The starting design was a 91-residue minibinder that lay against its target, an NTP pyrophosphohydrolase, using its second and third helices and the long loop between them.

Target sequence: MTTPTHIVQLNGFARSPLVDVARPYEDQIRFSVRRMDGAKLWAYSLWRAPDGADLLAEIPFSEEYIQCAGDAEGVTVEVRVVDEAGTAHQYTVGKPTGGDDAEPTETIRWDEGRHSTKVHPHEVFSLDEAADLFVAYYRDNHVPSDHTLREI

Starting binder: MSFEEELEKLKEKGKKEVEELAEEKGFTEKQKAWLLLQFFSFLKSFEEAYLEGIDFSKKPGRFADKNPTEKKKKEILDFSFEFVKEMGKEL

Backbone model:
């Protein structure tokens, strides 16, 4: 008896419950993230469904989530967290080995290059690295604590 | 054709394509149900954006096109249906 606990969204638009019935959730996450080409599929988001949600009736949004954008040349990963006071904070995620660079030098592009953002070198992920973060987030509803978070 | 008529046509087309793929690949009932769930969930997202005016760019979607043209909306919908078919092919 498997009840979906999370929702995924493609390109900021198409949502569906992540249901561990036909395929393991890890395979479903990797299937999607590996297909990010920055043109047809440029963004992927994941959040926890509210307890008791009827996902056949409505697929709810969340104020807390993980998301990414990019392609095989580089992916930016972000998390949104709501603190105890109810204030939302958006962060760019970085690898544990990040430095104190004064300026972000790397460019992540999505949506056929129509949009871009600057990130630090340790904030650039491969598709597989991004998928690993999403799998961890599915399990724990946060990224691993050894990663950096830069508020944006 | 009205958006409501186009939507019903898309529902029928997508359901038929999922059922044809299920027959072709010999899906179990669980696999078929899972793929239909993906299809109808994606379609519901389109209904919300188009009929109800929900602004997806503000709720998990900083990377979404904030003001997509009607052409762009259709491209996203078409990709979403093709993506469901790719999910099914990989079962």
């Amino acid at each position: 008896m498997t009840t979906p606990t999370h929702i995924v969204q493609l390109n900021g638009f198409a949502r569906s419950p992540l249901v561990d019935v036909a395929r393991p959730y890890e395979d479903q996450i990797r299937f999607s993230v590996r297909r990010m080409d920055g043109a047809k599929l440029w963004a992927y988001s994941l959040w926890r469904a509210p307890d008791g949600a009827d996902l056949l009736a409505e697929i709810p949004f969340s104020e807390e989530y993980i998301q990414c954008a990019g392609d095989a040349e580089g992916v930016t990963v972000e998390v949104r967290v709501v603190d105890e006071a109810g204030t939302a904070h958006q962060y760019t995620v970085g690898k544990p080995t990040g430095g104190d660079d004064a300026e972000p030098t790397e460019t992540i592009r999505w949506d056929e290059g129509r949009h871009s953002t600057k990130v630090h070198p340790h904030e650039v992920f491969s598709l597989d690295e991004a998928a690993d973060l999403f799998v961890a987030y599915y399990r724990d509803n946060h990224v691993p604590s050894d990663h950096t978070l830069r508020e944006i | 054709m009205s958006f409501e008529e186009e939507l019903e046509k898309l529902k029928e087309k997508g359901k038929k394509e999922v059922e044809e793929l299920a027959e072709e690949k010999g899906f179990t009932e669980k696999q078929k149900a899972w793929l239909l769930l993906q299809f109808f969930s994606f379609l519901k997202s389109f209904e919300e954006a188009y009929l109800e005016g929900i602004d997806f760019s503000k709720k998990p979607g900083r990377f979404a096109d904030k003001n997509p043209t009607e052409k762009k909306k259709k491209e996203i919908l078409d990709f979403s249906f093709e993506f469901v078919k790719e999910m099914g092919k990989e079962l």

On the binder's second helix, Phe42 covered the target's Leu10 and the strand from Ala14 to Ser16. In the loop, Phe63 nestled against target Gln67, Ala69 and Trp110, while Phe83 on the third helix met a patch around target Phe31. All structures and binding changes here were computed, not measured.

Trial 1 made the binder edits Ala64Glu and Phe83Ser, and predicted affinity fell far below that of the start. Phe83 had touched target Leu10, Phe31, Ser32, Arg35 and Leu41, whereas serine reached only Phe31. Position 64 stayed against target Gly12, so losing the large ring was the likelier cause.

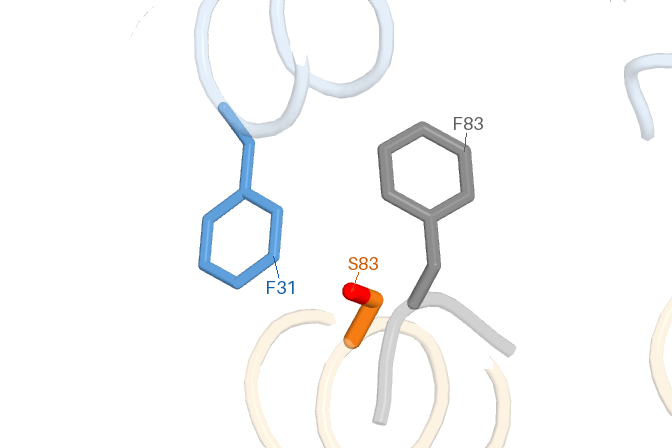
Phe83Ser beside target Phe31, with the old binder laid onto the new pose, the old side chain gray, the new one orange and the target blue. Only one of the repeated predictions is pictured each time, with dashes for its possible hydrogen bonds; the discussion ignores those that don't recur across predictions.

Trial 2 paired Lys30Glu with Ser80Phe, a probable improvement. On the third helix, Ser80 had only grazed target Ala14, but phenylalanine packed against both Ala14 and Leu10. Position 30 rested on target Val21 either way. Filling a hydrophobic gap plausibly helped, though neither edit was tested alone. Both were carried forward.

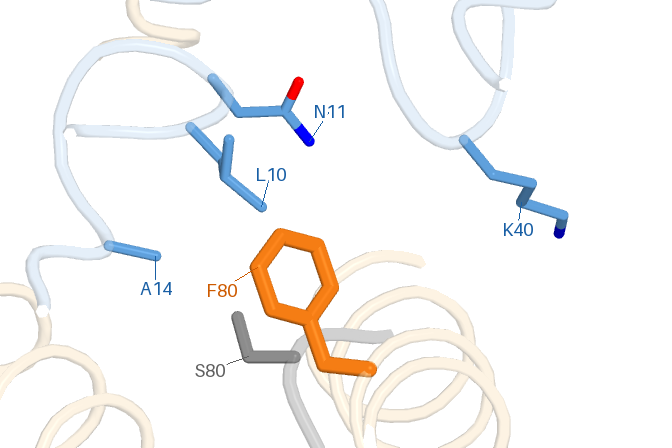
Ser80Phe with target Leu10, Asn11, Ala14 and Lys40.

In trial 3, the sequence containing Pro60Met and Arg62Asn was predicted to bind more loosely than the best design so far. Methionine kept proline's contact with target Trp47 but lost Phe61, Tyr65 and a backbone hydrogen bond to Gln9. Neutral Asn62 gave up the salt bridge to target Glu78. Either edit could have loosened the loop's hold.

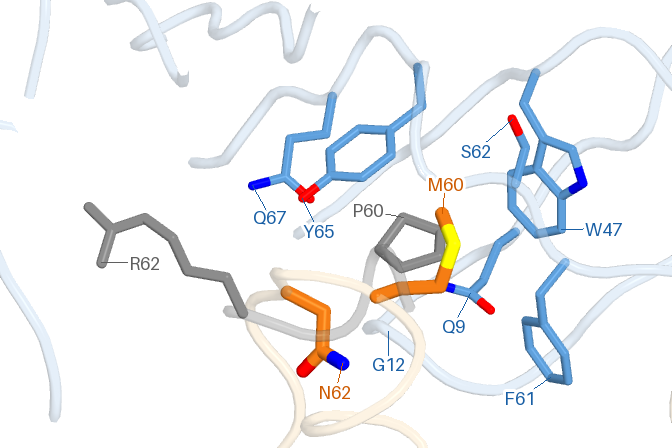
Pro60Met and Arg62Asn near target Gln9, Trp47, Phe61 and Tyr65.

With Leu37Trp, Phe63Tyr, Lys72Glu and Phe83Tyr built in, the binder of trial 4 was modelled as a far looser partner. Trp37 reached more of the target, but Tyr63 lost the backbone hydrogen bond to target Trp42. Glu72 also left that tryptophan and traded a salt bridge with target Asp111 for one with Arg114. Tyr83 hydrogen-bonded to target Ser32 while losing Arg35 and Leu41. The new contacts apparently did not repay the losses.

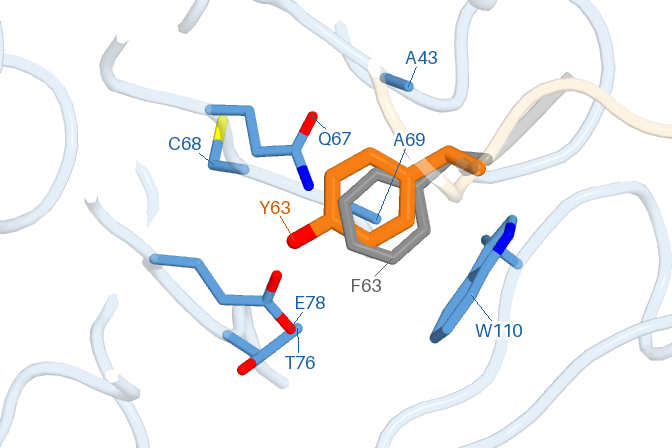
Phe63Tyr among target Gln67, Cys68, Ala69 and Trp110.

Predicted affinity after trial 5's Glu20Ala, Phe46Tyr, Pro60Asn and Met87Asn stood below that of the best design so far. Position 20 was off the interface, Tyr46 still met target Phe13, and Asn87 kept target Phe31 while adding a hydrogen bond to Arg23. Asn60 bonded to target Gln9 but lost proline's backbone bond and its packing against aromatic residues, a possible source of the decline.

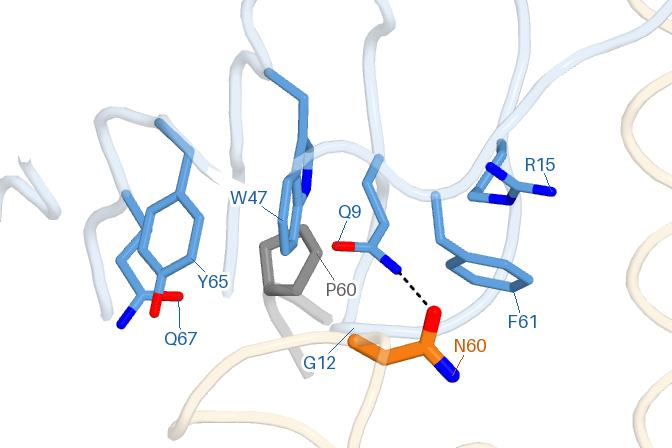
Pro60Asn with target Gln9, Gly12, Trp47 and Tyr65.

Trial 6 combined Ala33Met, Lys59Leu, Pro60Asn and Phe79Leu, a probable impairment. Leu59 gained target Trp47, and Met33 made no lasting contact. Asn60, however, only brushed the surface that proline had gripped, and the smaller Leu79 kept target Lys40 but lost Leu41.

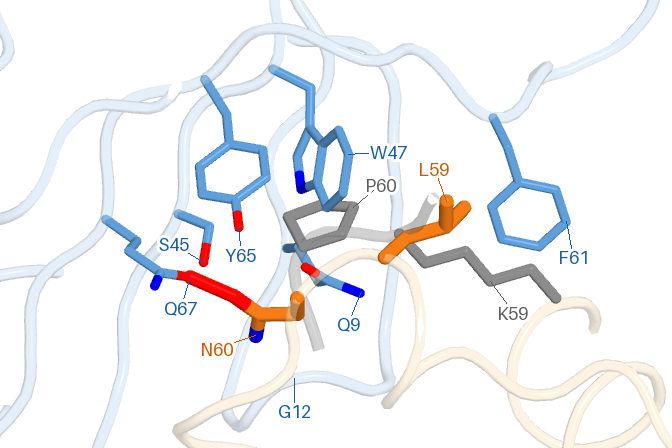
Pro60Asn and Lys59Leu near target Gln9, Trp47 and Phe61.

The trial 7 sequence, carrying Gln38Leu, Phe42Ala, Ala49Ser and Asp65Phe, was computed to bind far more loosely. Leucine could not make glutamine's hydrogen bonds to target Ser16 and the Pro17 backbone, and alanine was too short to replace the binder's Phe42 ring. Ser49 kept target Phe13 and Phe65 gained it, but this seemingly could not offset the damage along the second helix.

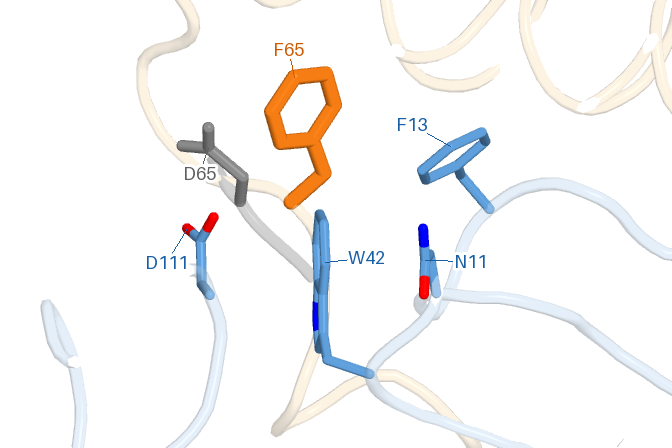
Asp65Phe with target Asn11, Phe13, Trp42 and Asp111.

Trial 8 introduced Phe79Met and Leu91Ile, which were expected to make the binder a looser partner. Met79 lost target Leu41, as leucine had, while Ile91 at the chain's end kept target Ala22 but lost Arg23. Reaching Leu41 may take a ring at binder position 79, although neither replacement there was tested alone.

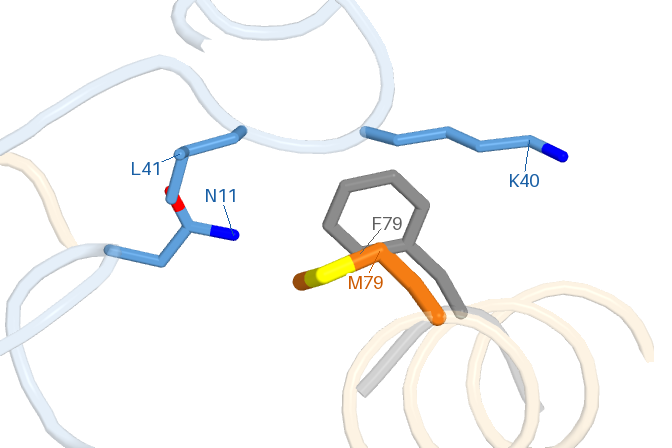
Phe79Met beside target Asn11, Lys40 and Leu41.

After Trp34Tyr, Gln38Ser, Ser45Phe and Lys72Asp in trial 9, computed affinity lay far below that of the best design so far. The binder shifted, and Tyr34 left target Ala22 and Gln28 for Met1 and Pro4. Positions 38 and 45 lost their hydrogen bonds along the target's Phe13 to Pro17 stretch, where bulky Phe45 may have fitted poorly. Reversing the charge at position 72 also removed the salt bridge to target Asp111.

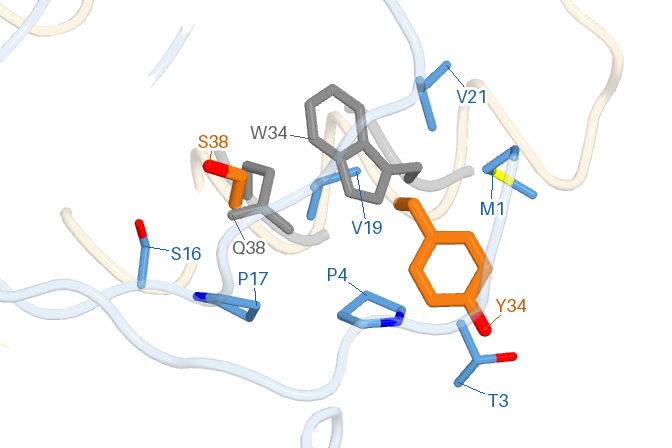
Trp34Tyr and Gln38Ser near target Met1, Pro4, Ser16 and Val19, with the old binder laid onto the new pose.

Trial 10 brought Leu37Ile, Gly61Leu and Phe80Trp, probably a large impairment. Ile37 held on to target Pro17, and Leu61 added packing against target Gly12, Trp47 and Tyr65. Trp80 kept target Leu10 but lost Ala14. These contacts hardly explain so large a drop; perhaps tryptophan was too big, or the loop needed glycine's flexibility.

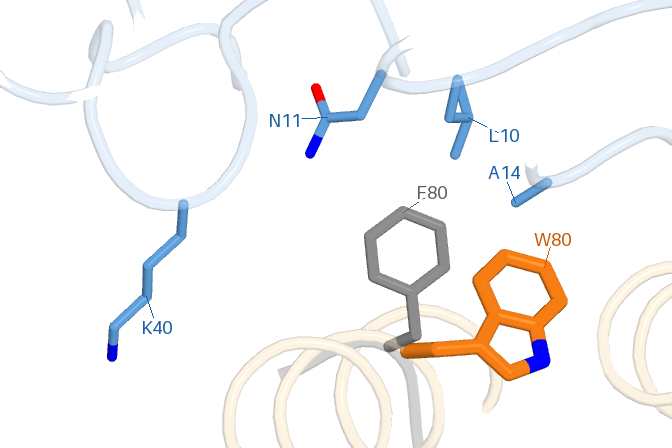
Phe80Trp with target Leu10, Asn11, Ala14 and Lys40.

In trial 11, the sequence with Phe42Gln, Lys59Glu and Phe83Leu bound far more loosely in the prediction. Gln42 made hydrogen bonds with target Arg15 and Ser16 but abandoned Leu10 and Ala14. Leu83 retained only target Phe31 and Arg35, and Glu59 let go of target Phe61. Both replaced rings had covered target Leu10, suggesting that polar bonds were a poor exchange for that hydrophobic burial.

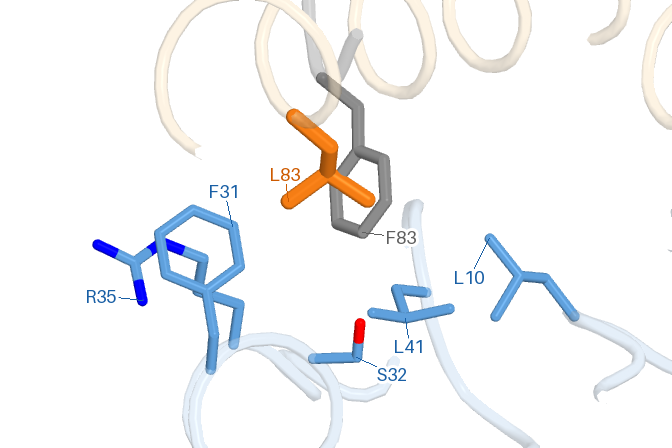
Phe83Leu among target Leu10, Phe31, Ser32, Arg35 and Leu41.

Given Phe63Tyr and Asp65Lys in trial 12, the binder became a looser predicted partner. Tyr63 kept its packing but again lost the backbone hydrogen bond to target Trp42, hinting that the added hydroxyl displaced the loop. Lys65 also moved from that tryptophan to target Phe13, so either edit may have been responsible.

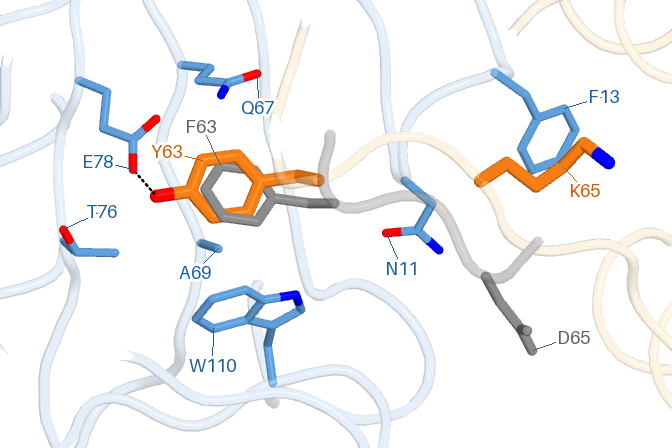
Phe63Tyr and Asp65Lys with target Phe13, Gln67, Glu78 and Trp110.

Modelled affinity after trial 13's Phe3Leu, Glu4Lys, Phe27Leu and Phe80Ala stood far below that of the best design so far. Of these positions, only 80 had steadily touched the target, and alanine lost its contacts with Leu10 and Ala14. That supported a role for the ring, though the other edits might have disturbed the binder's own fold.

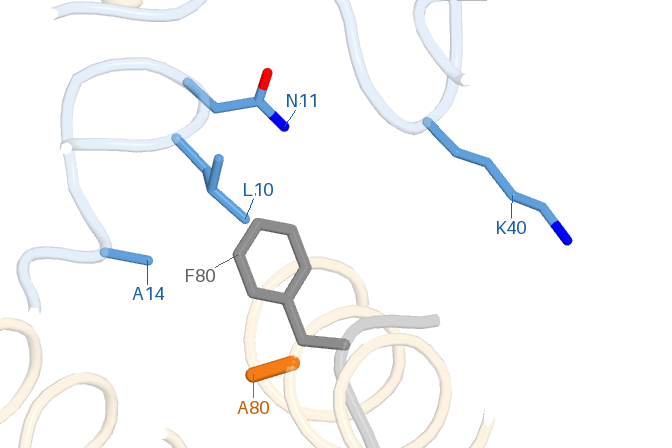
Phe80Ala with target Leu10, Asn11, Ala14 and Lys40.

Trial 14 combined Lys59Glu, Pro60Gly, Ala64Ile and Phe81Leu, a probable improvement. Ile64 kept target Gly12 and extended its larger hydrophobic side chain to Phe13. Gly60 shed proline's packing but, unlike methionine or asparagine, preserved the backbone hydrogen bond to target Gln9, which may have mattered more. Glu59 stayed on target Phe61 this time, and position 81 remained off the interface. Meanwhile, the binder's Phe80 exchanged target Leu10 for Phe13. All four edits were kept.

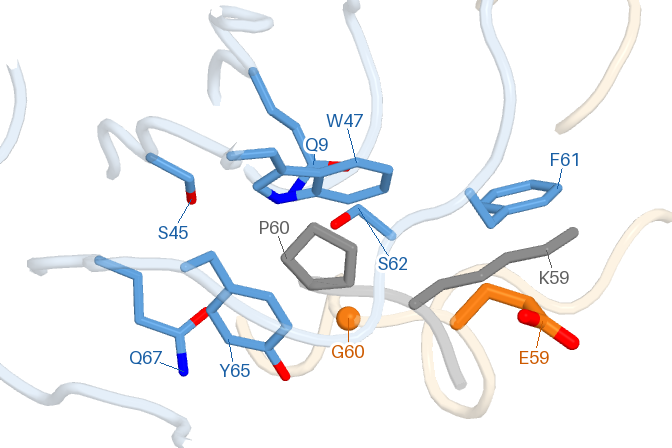
Pro60Gly and Lys59Glu near target Gln9, Trp47, Phe61 and Tyr65.

In trial 15, the sequence containing Gln38Asn, Phe42Trp and Arg62Lys was predicted to bind more tightly than the best design so far. Each edit conserved its chemistry. Asn38 still hydrogen-bonded to target Ser16, and Lys62 kept the salt bridge to target Glu78 while also packing against it. The binder's new Trp42 covered target Leu10 and Ala14, though no longer Arg15 or Ser16. The contacts did not single out a cause, and the edits were retained together.

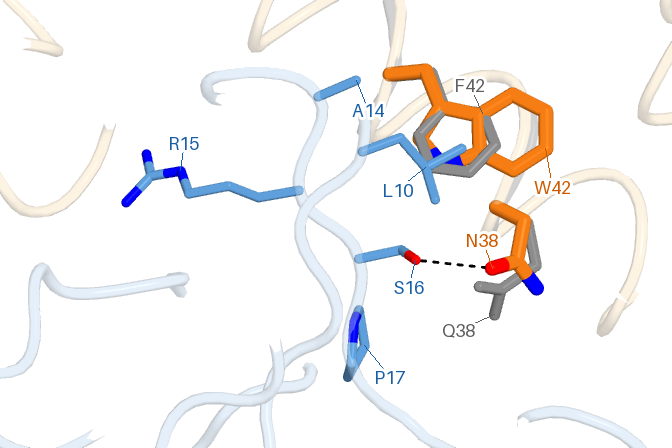
Phe42Trp and Gln38Asn with target Leu10, Ala14, Arg15 and Ser16.

With Phe46Glu, Glu59Asp and Asp65Tyr, the binder of trial 16 was expected to be a far looser partner. Glu46 put a charge against the target's hydrophobic Phe13, plausibly a poor match, and the shorter Asp59 lost target Phe61. Tyr65 gained contacts with target Gly12 and Phe13 but forfeited a salt bridge to Arg114. The whole binder also shifted, making the blame hard to assign.

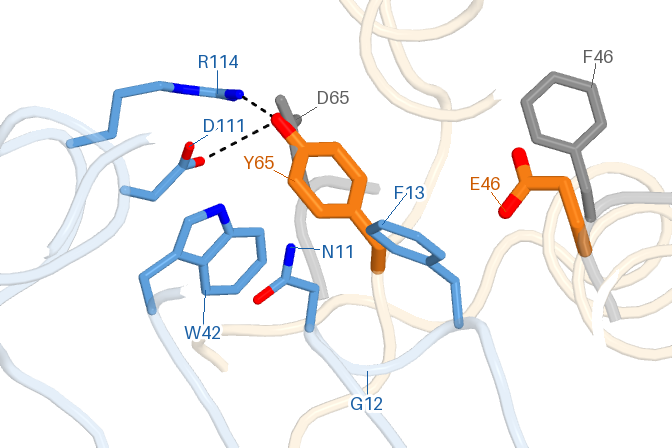
Asp65Tyr and Phe46Glu near target Gly12, Phe13, Trp42 and Arg114.

The best design overall came from trial 15 and carried Lys30Glu, Gln38Asn, Phe42Trp, Lys59Glu, Pro60Gly, Arg62Lys, Ala64Ile, Ser80Phe and Phe81Leu. It was predicted to bind far better than the start, with a confidently modelled interface.

Final binder: MSFEEELEKLKEKGKKEVEELAEEKGFTEEQKAWLLLNFFSWLKSFEEAYLEGIDFSKEGGKFIDKNPTEKKKKEILDFFLEFVKEMGKEL

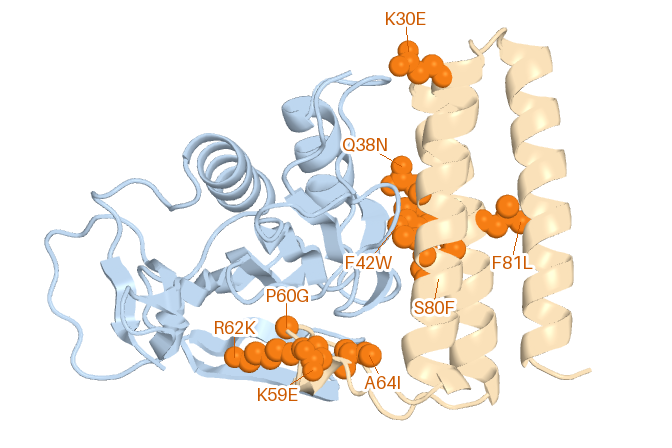
The final complex, with the target pale blue, the binder pale orange and side chains that differ from the start as orange spheres.

Although edits always came in groups, the predictions broadly favored aromatic cover for the target's hydrophobic surface around Leu10, Phe13, Ala14, Phe31 and Leu41. On the binder, that meant tryptophan or phenylalanine at 42 and phenylalanine at 46, 79, 80 and 83, with isoleucine at 64 alongside. In the loop, they favored phenylalanine at 63 and glycine or proline at 60, which preserved backbone hydrogen bonds to the target. The preferred polar contacts were an amide at 38 for target Ser16, serine at 45 for the target's strand backbone, and positive charges at 62 and 72 for target Glu78 and Asp111.

The predictions argued against shrinking the binder's interface rings, replacing them with polar side chains or removing those positive charges. Extra bulk was no general remedy either: designs with phenylalanine at 45, leucine at 61, tyrosine at 63 or tryptophan at 80 all fared worse, even when they gained new contacts.